Editing a minibinder against a RelE/ParE family toxin

The target was a type II toxin-antitoxin system RelE/ParE family toxin from Eggerthellaceae.

Target sequence: MNTDFSICVTDAFDDDLRDVLSYLMVDCGSPNAAERMVRAVDRAKELLTCSPFMNAVSSRPRWLGRSYREHYVLKYVIVYRIDGEVVWFLRLFHQTQLYERFVTEWAGSK

Starting binder sequence: MLSYYLYKRKQKAQRRRAFKYLLRKIRRRRRRNNNHDDDDEVEEEVEAEMRELQRRFPGISRRFRRVFRLFLRWSFGRRRR

This is the structural model for those sequences.
Amino acid sequence: MNTDFSICVTDAFDDDLRDVLSYLMVDCGSPNAAERMVRAVDRAKELLTCSPFMNAVSSRPRWLGRSYREHYVLKYVIVYRIDGEVVWFLRLFHQTQLYERFVTEWAGSK
Amino acid sequence: MLSYYLYKRKQKAQRRRAFKYLLRKIRRRRRRNNNHDDDDEVEEEVEAEMRELQRRFPGISRRFRRVFRLFLRWSFGRRRR
Repeated sequence: MNTDFSICVTDAFDDDLRDVLSYLMVDCGSPNAAERMVRAVDRAKELLTCSPFMNAVSSRPRWLGRSYREHYVLKYVIVYRIDGEVVWFLRLFHQTQLYERFVTEWAGSK
Repeated sequence: MLSYYLYKRKQKAQRRRAFKYLLRKIRRRRRRNNNHDDDDEVEEEVEAEMRELQRRFPGISRRFRRVFRLFLRWSFGRRRR
């Protein structure tokens, strides 16, 4: 059987991508950055169709037990999961969103 | 500096309105029963929406219009949710 994986995108991922593009295009006024982002997400989709297991399951405490995987795209992280022959794009985070808890803990300790 | 500030503010507002308009079109298409997975039909629909966008928001630069086109192509080309 030569079935490739298919990509499915959740509403939450679409909302995240929309927020990123709105930030880059509207707030930053940076169409070049927004274009790079859309193209990079498209390339990630193509890559993960063929090689969905290239990223190990994330060991992040916040994802423990979820079988979530992380794929870095520019300064962002696609959070995805593999269910059968479907790759689910779940969320799109800026990498500092994954650092924010760490930074907040340090700022709050004093 | 005031006229430059007002110019930048107007440009930002126009980009916000254009983006909001695109989101409305995307949500409207999601609600329709999508019987079209043909790349040519998706491309035709994208270009029709881009012509309407240009008409409604003529001050949006070519670079921003290119990004809007890519985002429409991404959104209209989705297979499922």

All structures and changes in binding described here came from prediction, not from measurement.

Trial 1 made p.Arg63Leu in the binder's third helix, giving a predicted binder about equivalent to the parent sequence, meaning the best design so far. Leucine rested on target Pro31 as arginine had, which suggested that this contact needed no charge. Binder Arg30 and Trp74 lost their packing against target Asp14 and Asp42, respectively, at no evident cost. The edit was not kept.

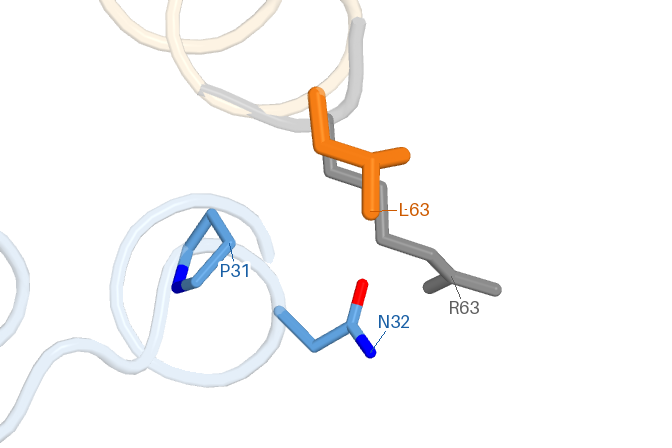
The p.Arg63Leu edit beside target Pro31 and Asn32, with the old side chain gray, the new one orange and target residues blue. Here and below, any dashes link polar atoms that lie close in one sampled model; the discussion ignores those that don't recur across predictions.

Trial 2 tested p.Arg63Trp, which made no appreciable difference to predicted complex formation. Tryptophan also lay against target Pro31, while binder Arg66 came near the like-charged target Arg39. With three such different side chains performing alike, position 63 appeared tolerant, and arginine stayed.

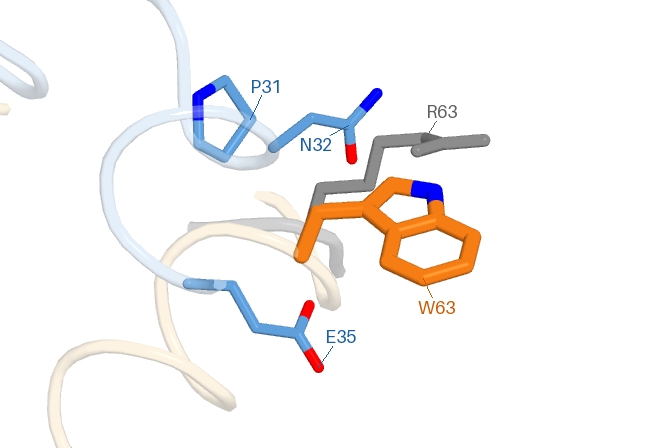
The p.Arg63Trp edit with target Pro31, Asn32 and Glu35.

When p.Glu44Arg was made in trial 3, predicted recognition of the target improved. Neither residue at this site in the binder's second helix touched the target consistently, and binder Arg30 stopped packing against target Asp14, so the contacts did not explain the gain. The charge reversal may have acted through long-range electrostatics or the binder's own fold. This variant became the parent sequence.

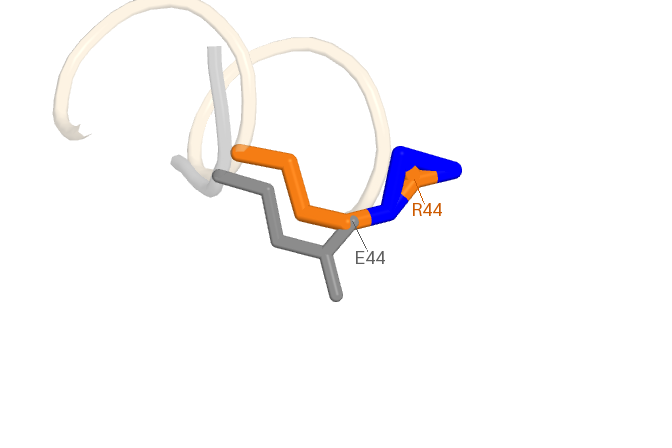
The p.Glu44Arg edit, with no target residue near enough to be drawn.

Following p.Leu70Ala in trial 4, computed affinity decreased sharply relative to the parent sequence. From the third helix, binder Leu70 had reached target Glu35, Val38 and Arg39, whereas alanine reached only Val38. Even charged side chains have carbon-rich stems that a leucine can cover, and losing that cover probably outweighed a new contact between binder Phe71 and target Leu17. The edit was dropped.

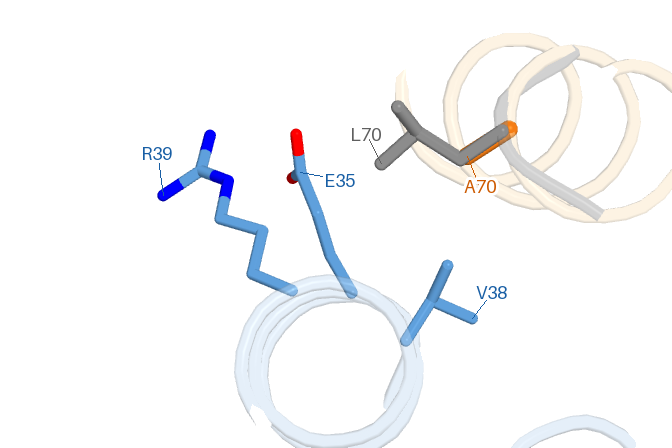
The p.Leu70Ala edit with target Glu35, Val38 and Arg39.

In trial 5, predicted affinity for the p.Phe71Pro variant went far down. Binder Phe71 had lain against target Arg18 and Leu21, but the variant could not be placed reliably on the target. Proline removed both the aromatic ring and a backbone hydrogen-bond donor, so it may have distorted the third helix as well as emptying the contact. Phenylalanine was retained.

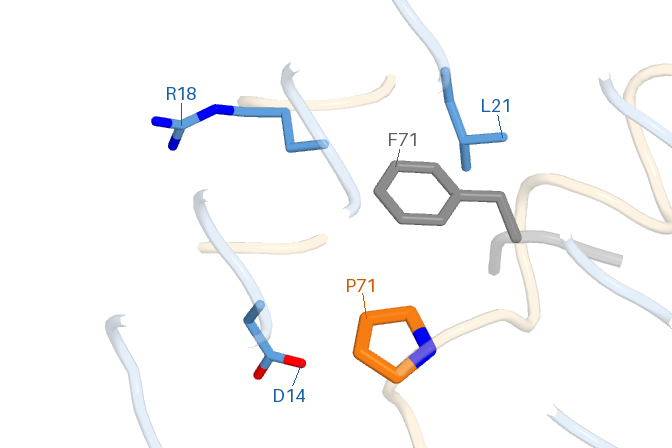
The p.Phe71Pro variant laid onto the earlier design's pose, with target Asp14, Arg18 and Leu21.

In trial 6, the modelled grip of the p.Ala48Arg variant neither tightened nor loosened. Neither alanine nor arginine made a lasting target contact from this second-helix position, and the edit was left behind. Set beside p.Glu44Arg, the result suggested that extra positive charge on this helix was not automatically useful.

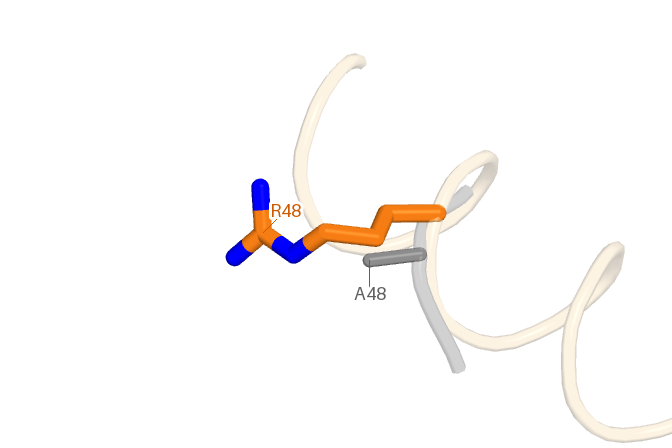
The p.Ala48Arg edit, with no target residue close enough to show.

Trial 7 introduced p.Phe19Thr, a much weaker predicted binder than the parent sequence. In the first helix, binder Phe19 had spread across target Arg18, Leu21, Ser22 and Met25, along one face of a target helix. The threonine variant had no dependable binding arrangement, probably because a short, branched side chain could not fill the space left by the ring. It was discarded.

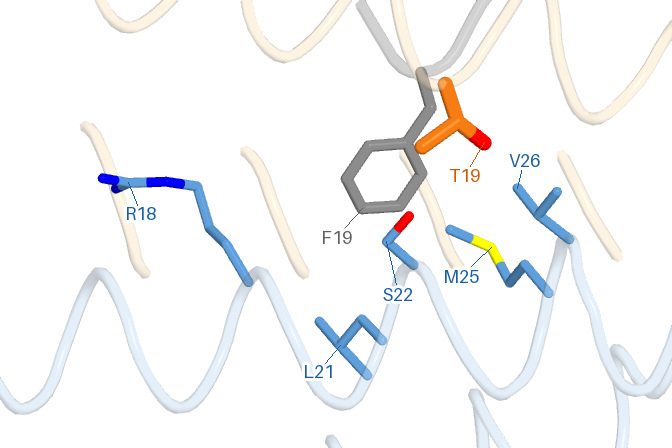
The p.Phe19Thr edit with target Arg18, Leu21, Ser22, Met25 and Val26.

Trial 8 made p.Arg80Lys, with essentially no consequence for computed complex formation. In the binder's terminal loop, arginine had only grazed target Val9, while lysine formed a backbone-to-backbone hydrogen bond with target Ile7. Such a bond requires no particular side chain, and the positive charge was conserved, which may explain the similar result. The parent sequence stood.

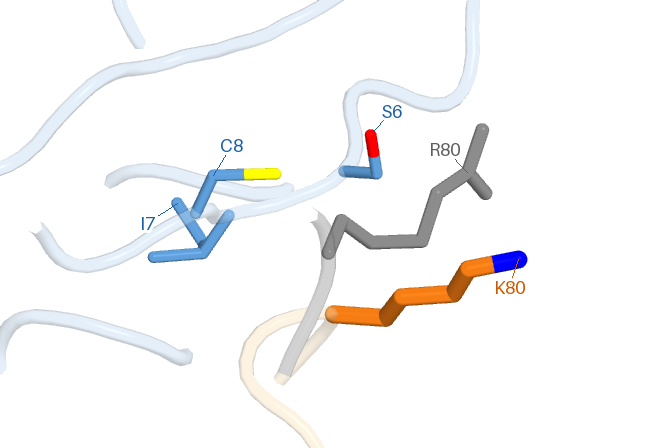
The p.Arg80Lys edit beside target Ser6, Ile7 and Cys8.

When p.Phe19Asn was made in trial 9, predicted recognition deteriorated. Asparagine formed a hydrogen bond with target Ser22 but gave up the ring's broad packing, and binder Trp74 lost its hydrogen bond to target Asp14. Both small polar replacements thus pointed to a need for hydrophobic bulk at binder position 19, where phenylalanine stayed.

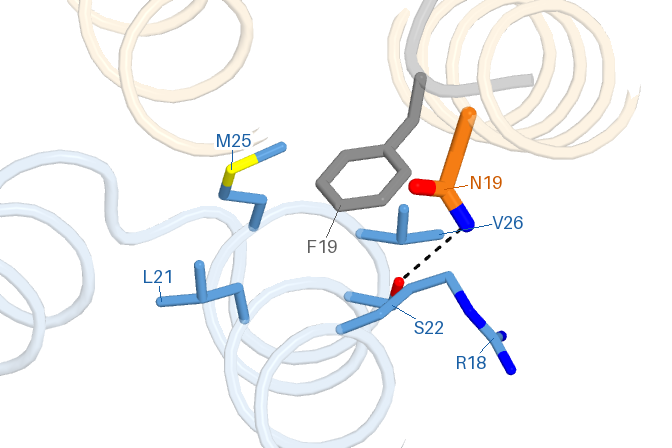
The p.Phe19Asn edit with target Arg18, Leu21, Ser22, Met25 and Val26.

Following p.Arg15Glu in trial 10, expected affinity decreased greatly. Binder Arg15, in the first helix, had hydrogen-bonded to the backbone of target Met25 and Val26, near the end of a target helix. Exposed carbonyl oxygens at such a site suit a positive donor, and glutamate would be expected to repel them. No reliable complex emerged, and the edit was rejected.

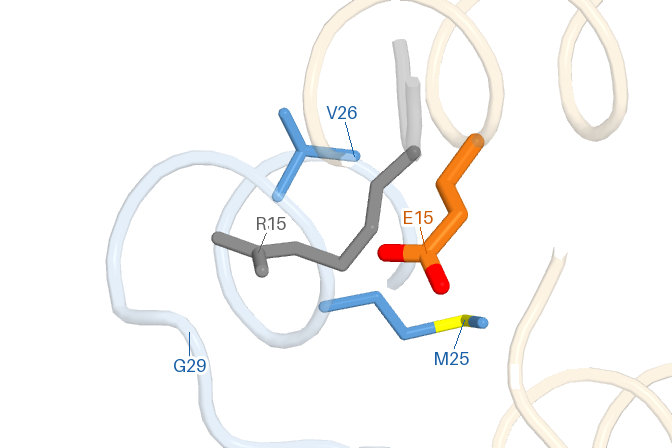
The p.Arg15Glu edit near target Met25, Val26 and Gly29.

In trial 11, predicted affinity for the p.Leu70Val variant went down steeply. Leucine's fit against target Glu35, Val38 and Arg39 gave way to an uncertain placement of the binder. Valine is shorter and less suited to a helix, so this result, together with alanine's, suggested that being nonpolar was not enough without sufficient reach. Leucine remained.

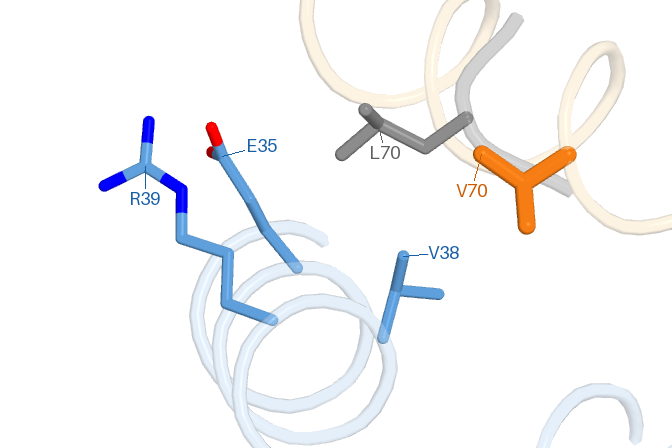
The p.Leu70Val edit with target Glu35, Val38 and Arg39.

In trial 12, the modelled grip of the p.Phe68Leu variant loosened. Leucine still touched target Met25 from the third helix, but binder Phe64 lost contact with target Gly29, and binder Trp74 lost its hydrogen bond to target Asp14. Aromatic rings pair well with methionine, and the smaller side chain may have changed how the helix was seated. The edit was not adopted.

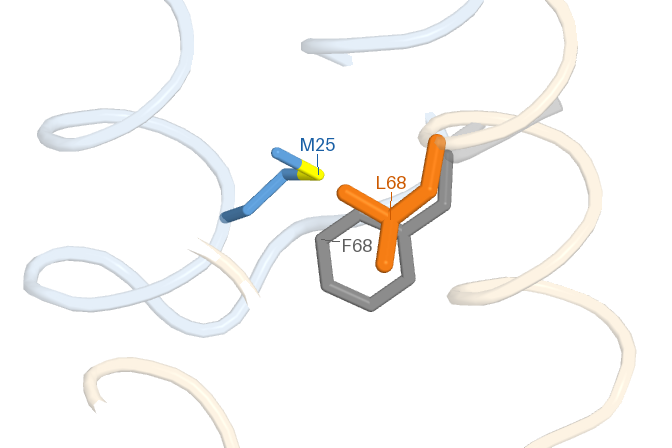
The p.Phe68Leu edit beside target Met25.

Trial 13 tested p.Arg16Tyr, which was predicted to be a far weaker binder than the parent sequence. Tyrosine preserved this first-helix position's contact with target Val26 but could not reproduce arginine's salt bridge to target Asp27. Binder Phe64 also parted from target Gly29. The missing charge pair was a plausible contributor, and arginine was kept.

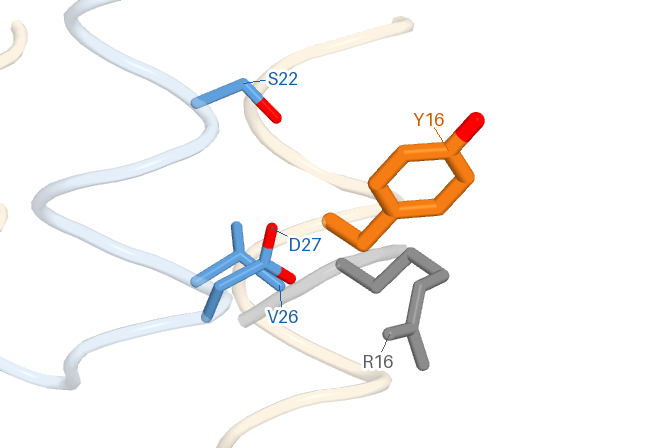
The p.Arg16Tyr edit with target Ser22, Val26 and Asp27.

Trial 14 made p.Lys12Trp, and the consequence for predicted complex formation was a large loss. Binder Lys12, in the first helix, had leaned on target Val26, whereas the variant found no well-defined position on the target. A flexible, positive side chain probably suited this spot near target Asp27 better than a bulky ring did. The edit was set aside.

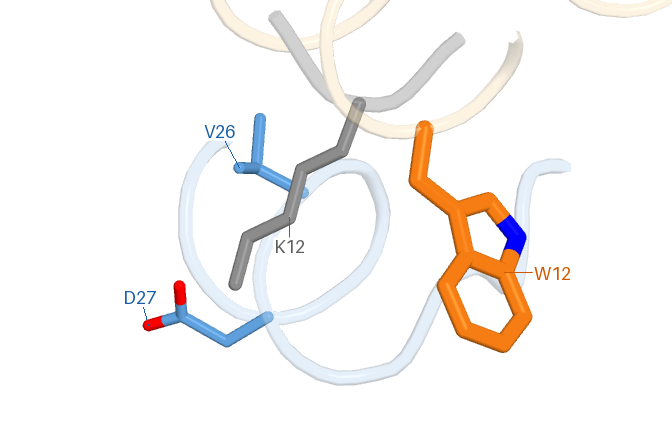
The p.Lys12Trp edit beside target Val26 and Asp27.

When p.Arg78Thr was made in trial 15, predicted recognition improved greatly. Binder Arg78, in the terminal loop, had touched the target in the starting design but held no stable contact in the parent sequence. Threonine nestled against target Val9 and Lys45 and hydrogen-bonded to that lysine, as did the backbone of binder Gly77. Binder Phe71 exchanged target Arg18 for Leu17, while binder Trp74 gained target Phe89 and lost its hydrogen bond to Asp14. A compact residue offering both a methyl and a hydroxyl group apparently helped the end of the third helix settle. The edit joined p.Glu44Arg in the parent sequence.

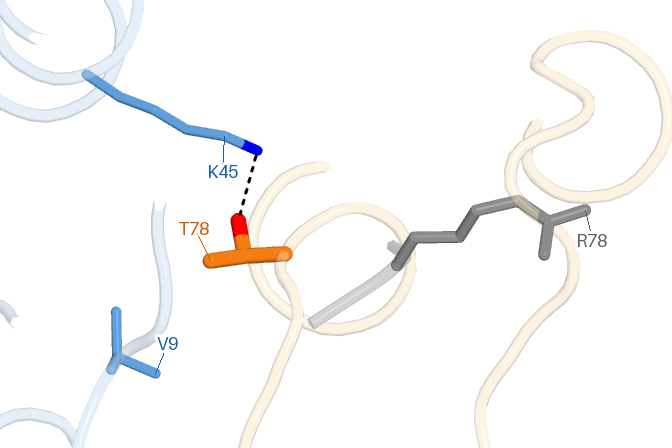
The p.Arg78Thr edit with target Val9 and Lys45.

Trial 16 repeated p.Leu70Ala, and computed affinity decreased with the new parent sequence as reference. Alanine again kept target Val38 while losing Glu35 and Arg39. The penalty was less severe than before, perhaps because the contacts around binder Thr78 cushioned it, but leucine was still retained.

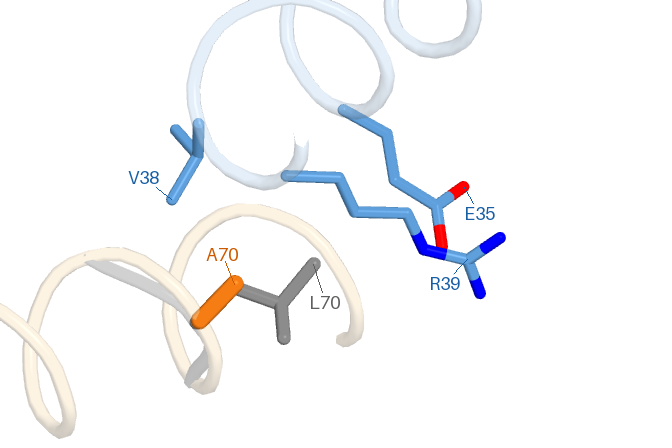
The p.Leu70Ala edit in the Thr78-containing binder, with target Glu35, Val38 and Arg39.

In trial 17, predicted affinity for the p.Trp74Ser variant went down by a wide margin. Binder Trp74, in the third helix, had sat among target Val9, Phe13, Leu17, Val41, Asp42, Lys45 and Phe89. Serine instead hydrogen-bonded to Asp42 and Lys45. Binder Arg27 gained a salt bridge to target Asp15, but binder Arg15, Arg66 and Leu70 all gave up interactions. The new polar bonds seemingly could not compensate for vacating a largely hydrophobic pocket, and tryptophan stayed.

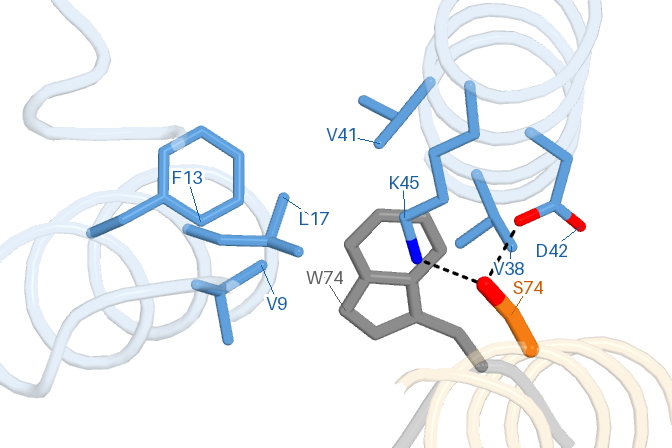
The p.Trp74Ser edit among target Val9, Phe13, Leu17, Val38, Val41, Asp42 and Lys45.

In trial 18, the modelled grip of the p.Phe64His variant loosened. From the third helix, histidine still met target Met25 and Pro31 but no longer Gly29, and binder Arg15 and Arg16 lost their hold on target Val26. Binder Arg30 gained a salt bridge to target Asp11 and binder Phe71 regained target Arg18, without making up the difference. The smaller, more polar ring probably fitted this nonpolar patch less well, and it was not carried forward.

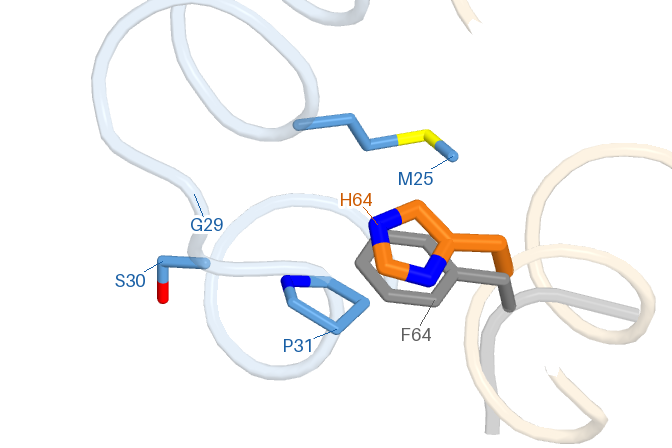
The p.Phe64His edit with target Met25, Gly29, Ser30 and Pro31.

Trial 19 introduced p.Phe71Tyr, a stronger predicted binder than the parent sequence. Tyrosine kept the ring's contacts with target Leu17 and Leu21 and, unlike proline, was compatible with the helix. Binder Arg15 gained packing against target Val26, while binder Arg16 lost its salt bridge to target Asp27 and binder Arg80 left target Val9. The added hydroxyl had no evident target partner, so the contacts did not clearly explain the gain. The edit was kept.

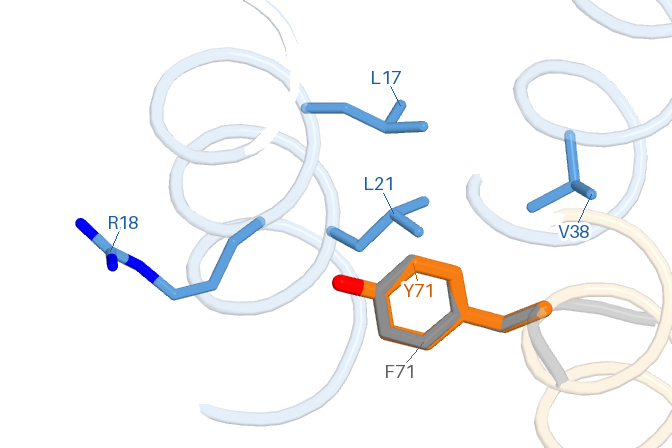
The p.Phe71Tyr edit with target Leu17, Arg18, Leu21 and Val38.

The best design overall carried p.Glu44Arg + p.Phe71Tyr + p.Arg78Thr. It was predicted to bind far better than the starting design, through a confidently modelled interface.

Final binder sequence: MLSYYLYKRKQKAQRRRAFKYLLRKIRRRRRRNNNHDDDDEVEREVEAEMRELQRRFPGISRRFRRVFRLYLRWSFGTRRR

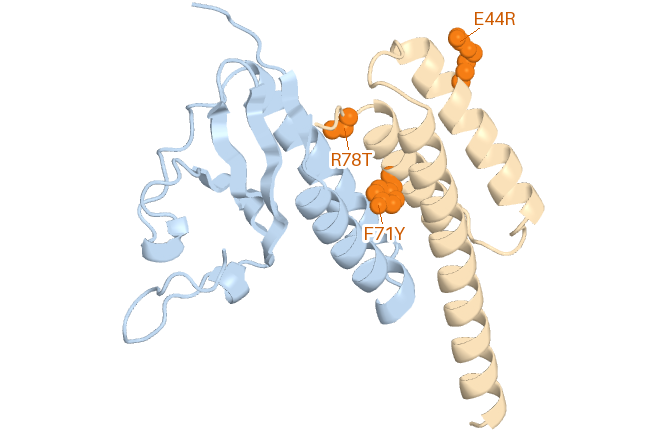
The whole final complex, with the target pale blue, the binder pale orange and the side chains that differ from the start as orange spheres.

Against this target, the predictions favored large hydrophobic side chains on the binder's first and third helices. Binder Phe19, Phe64 and Phe68 gathered around target Met25, binder Leu70 spanned target Glu35, Val38 and Arg39, and binder Tyr71 covered target Leu17 and Leu21. Binder Trp74 filled the pocket lined by target Val9, Leu17, Val41 and Phe89. At one edge, the predictions preferred long, positive residues at binder positions 12, 15 and 16, facing target Met25 to Asp27, although the salt bridges to Asp27 did not persist. At the other, they preferred a compact threonine at binder position 78, touching target Val9 and hydrogen-bonding to Lys45.

Binder positions 48, 63 and 80 tolerated the edits tried, and arginine was favored at position 44 for no visible reason. The changes to avoid, by these predictions, were shrinking the central hydrophobic residues, trading their packing for hydrogen bonds, placing proline in the third helix, and replacing the first helix's positive residues at 12, 15 and 16 with acidic or aromatic ones.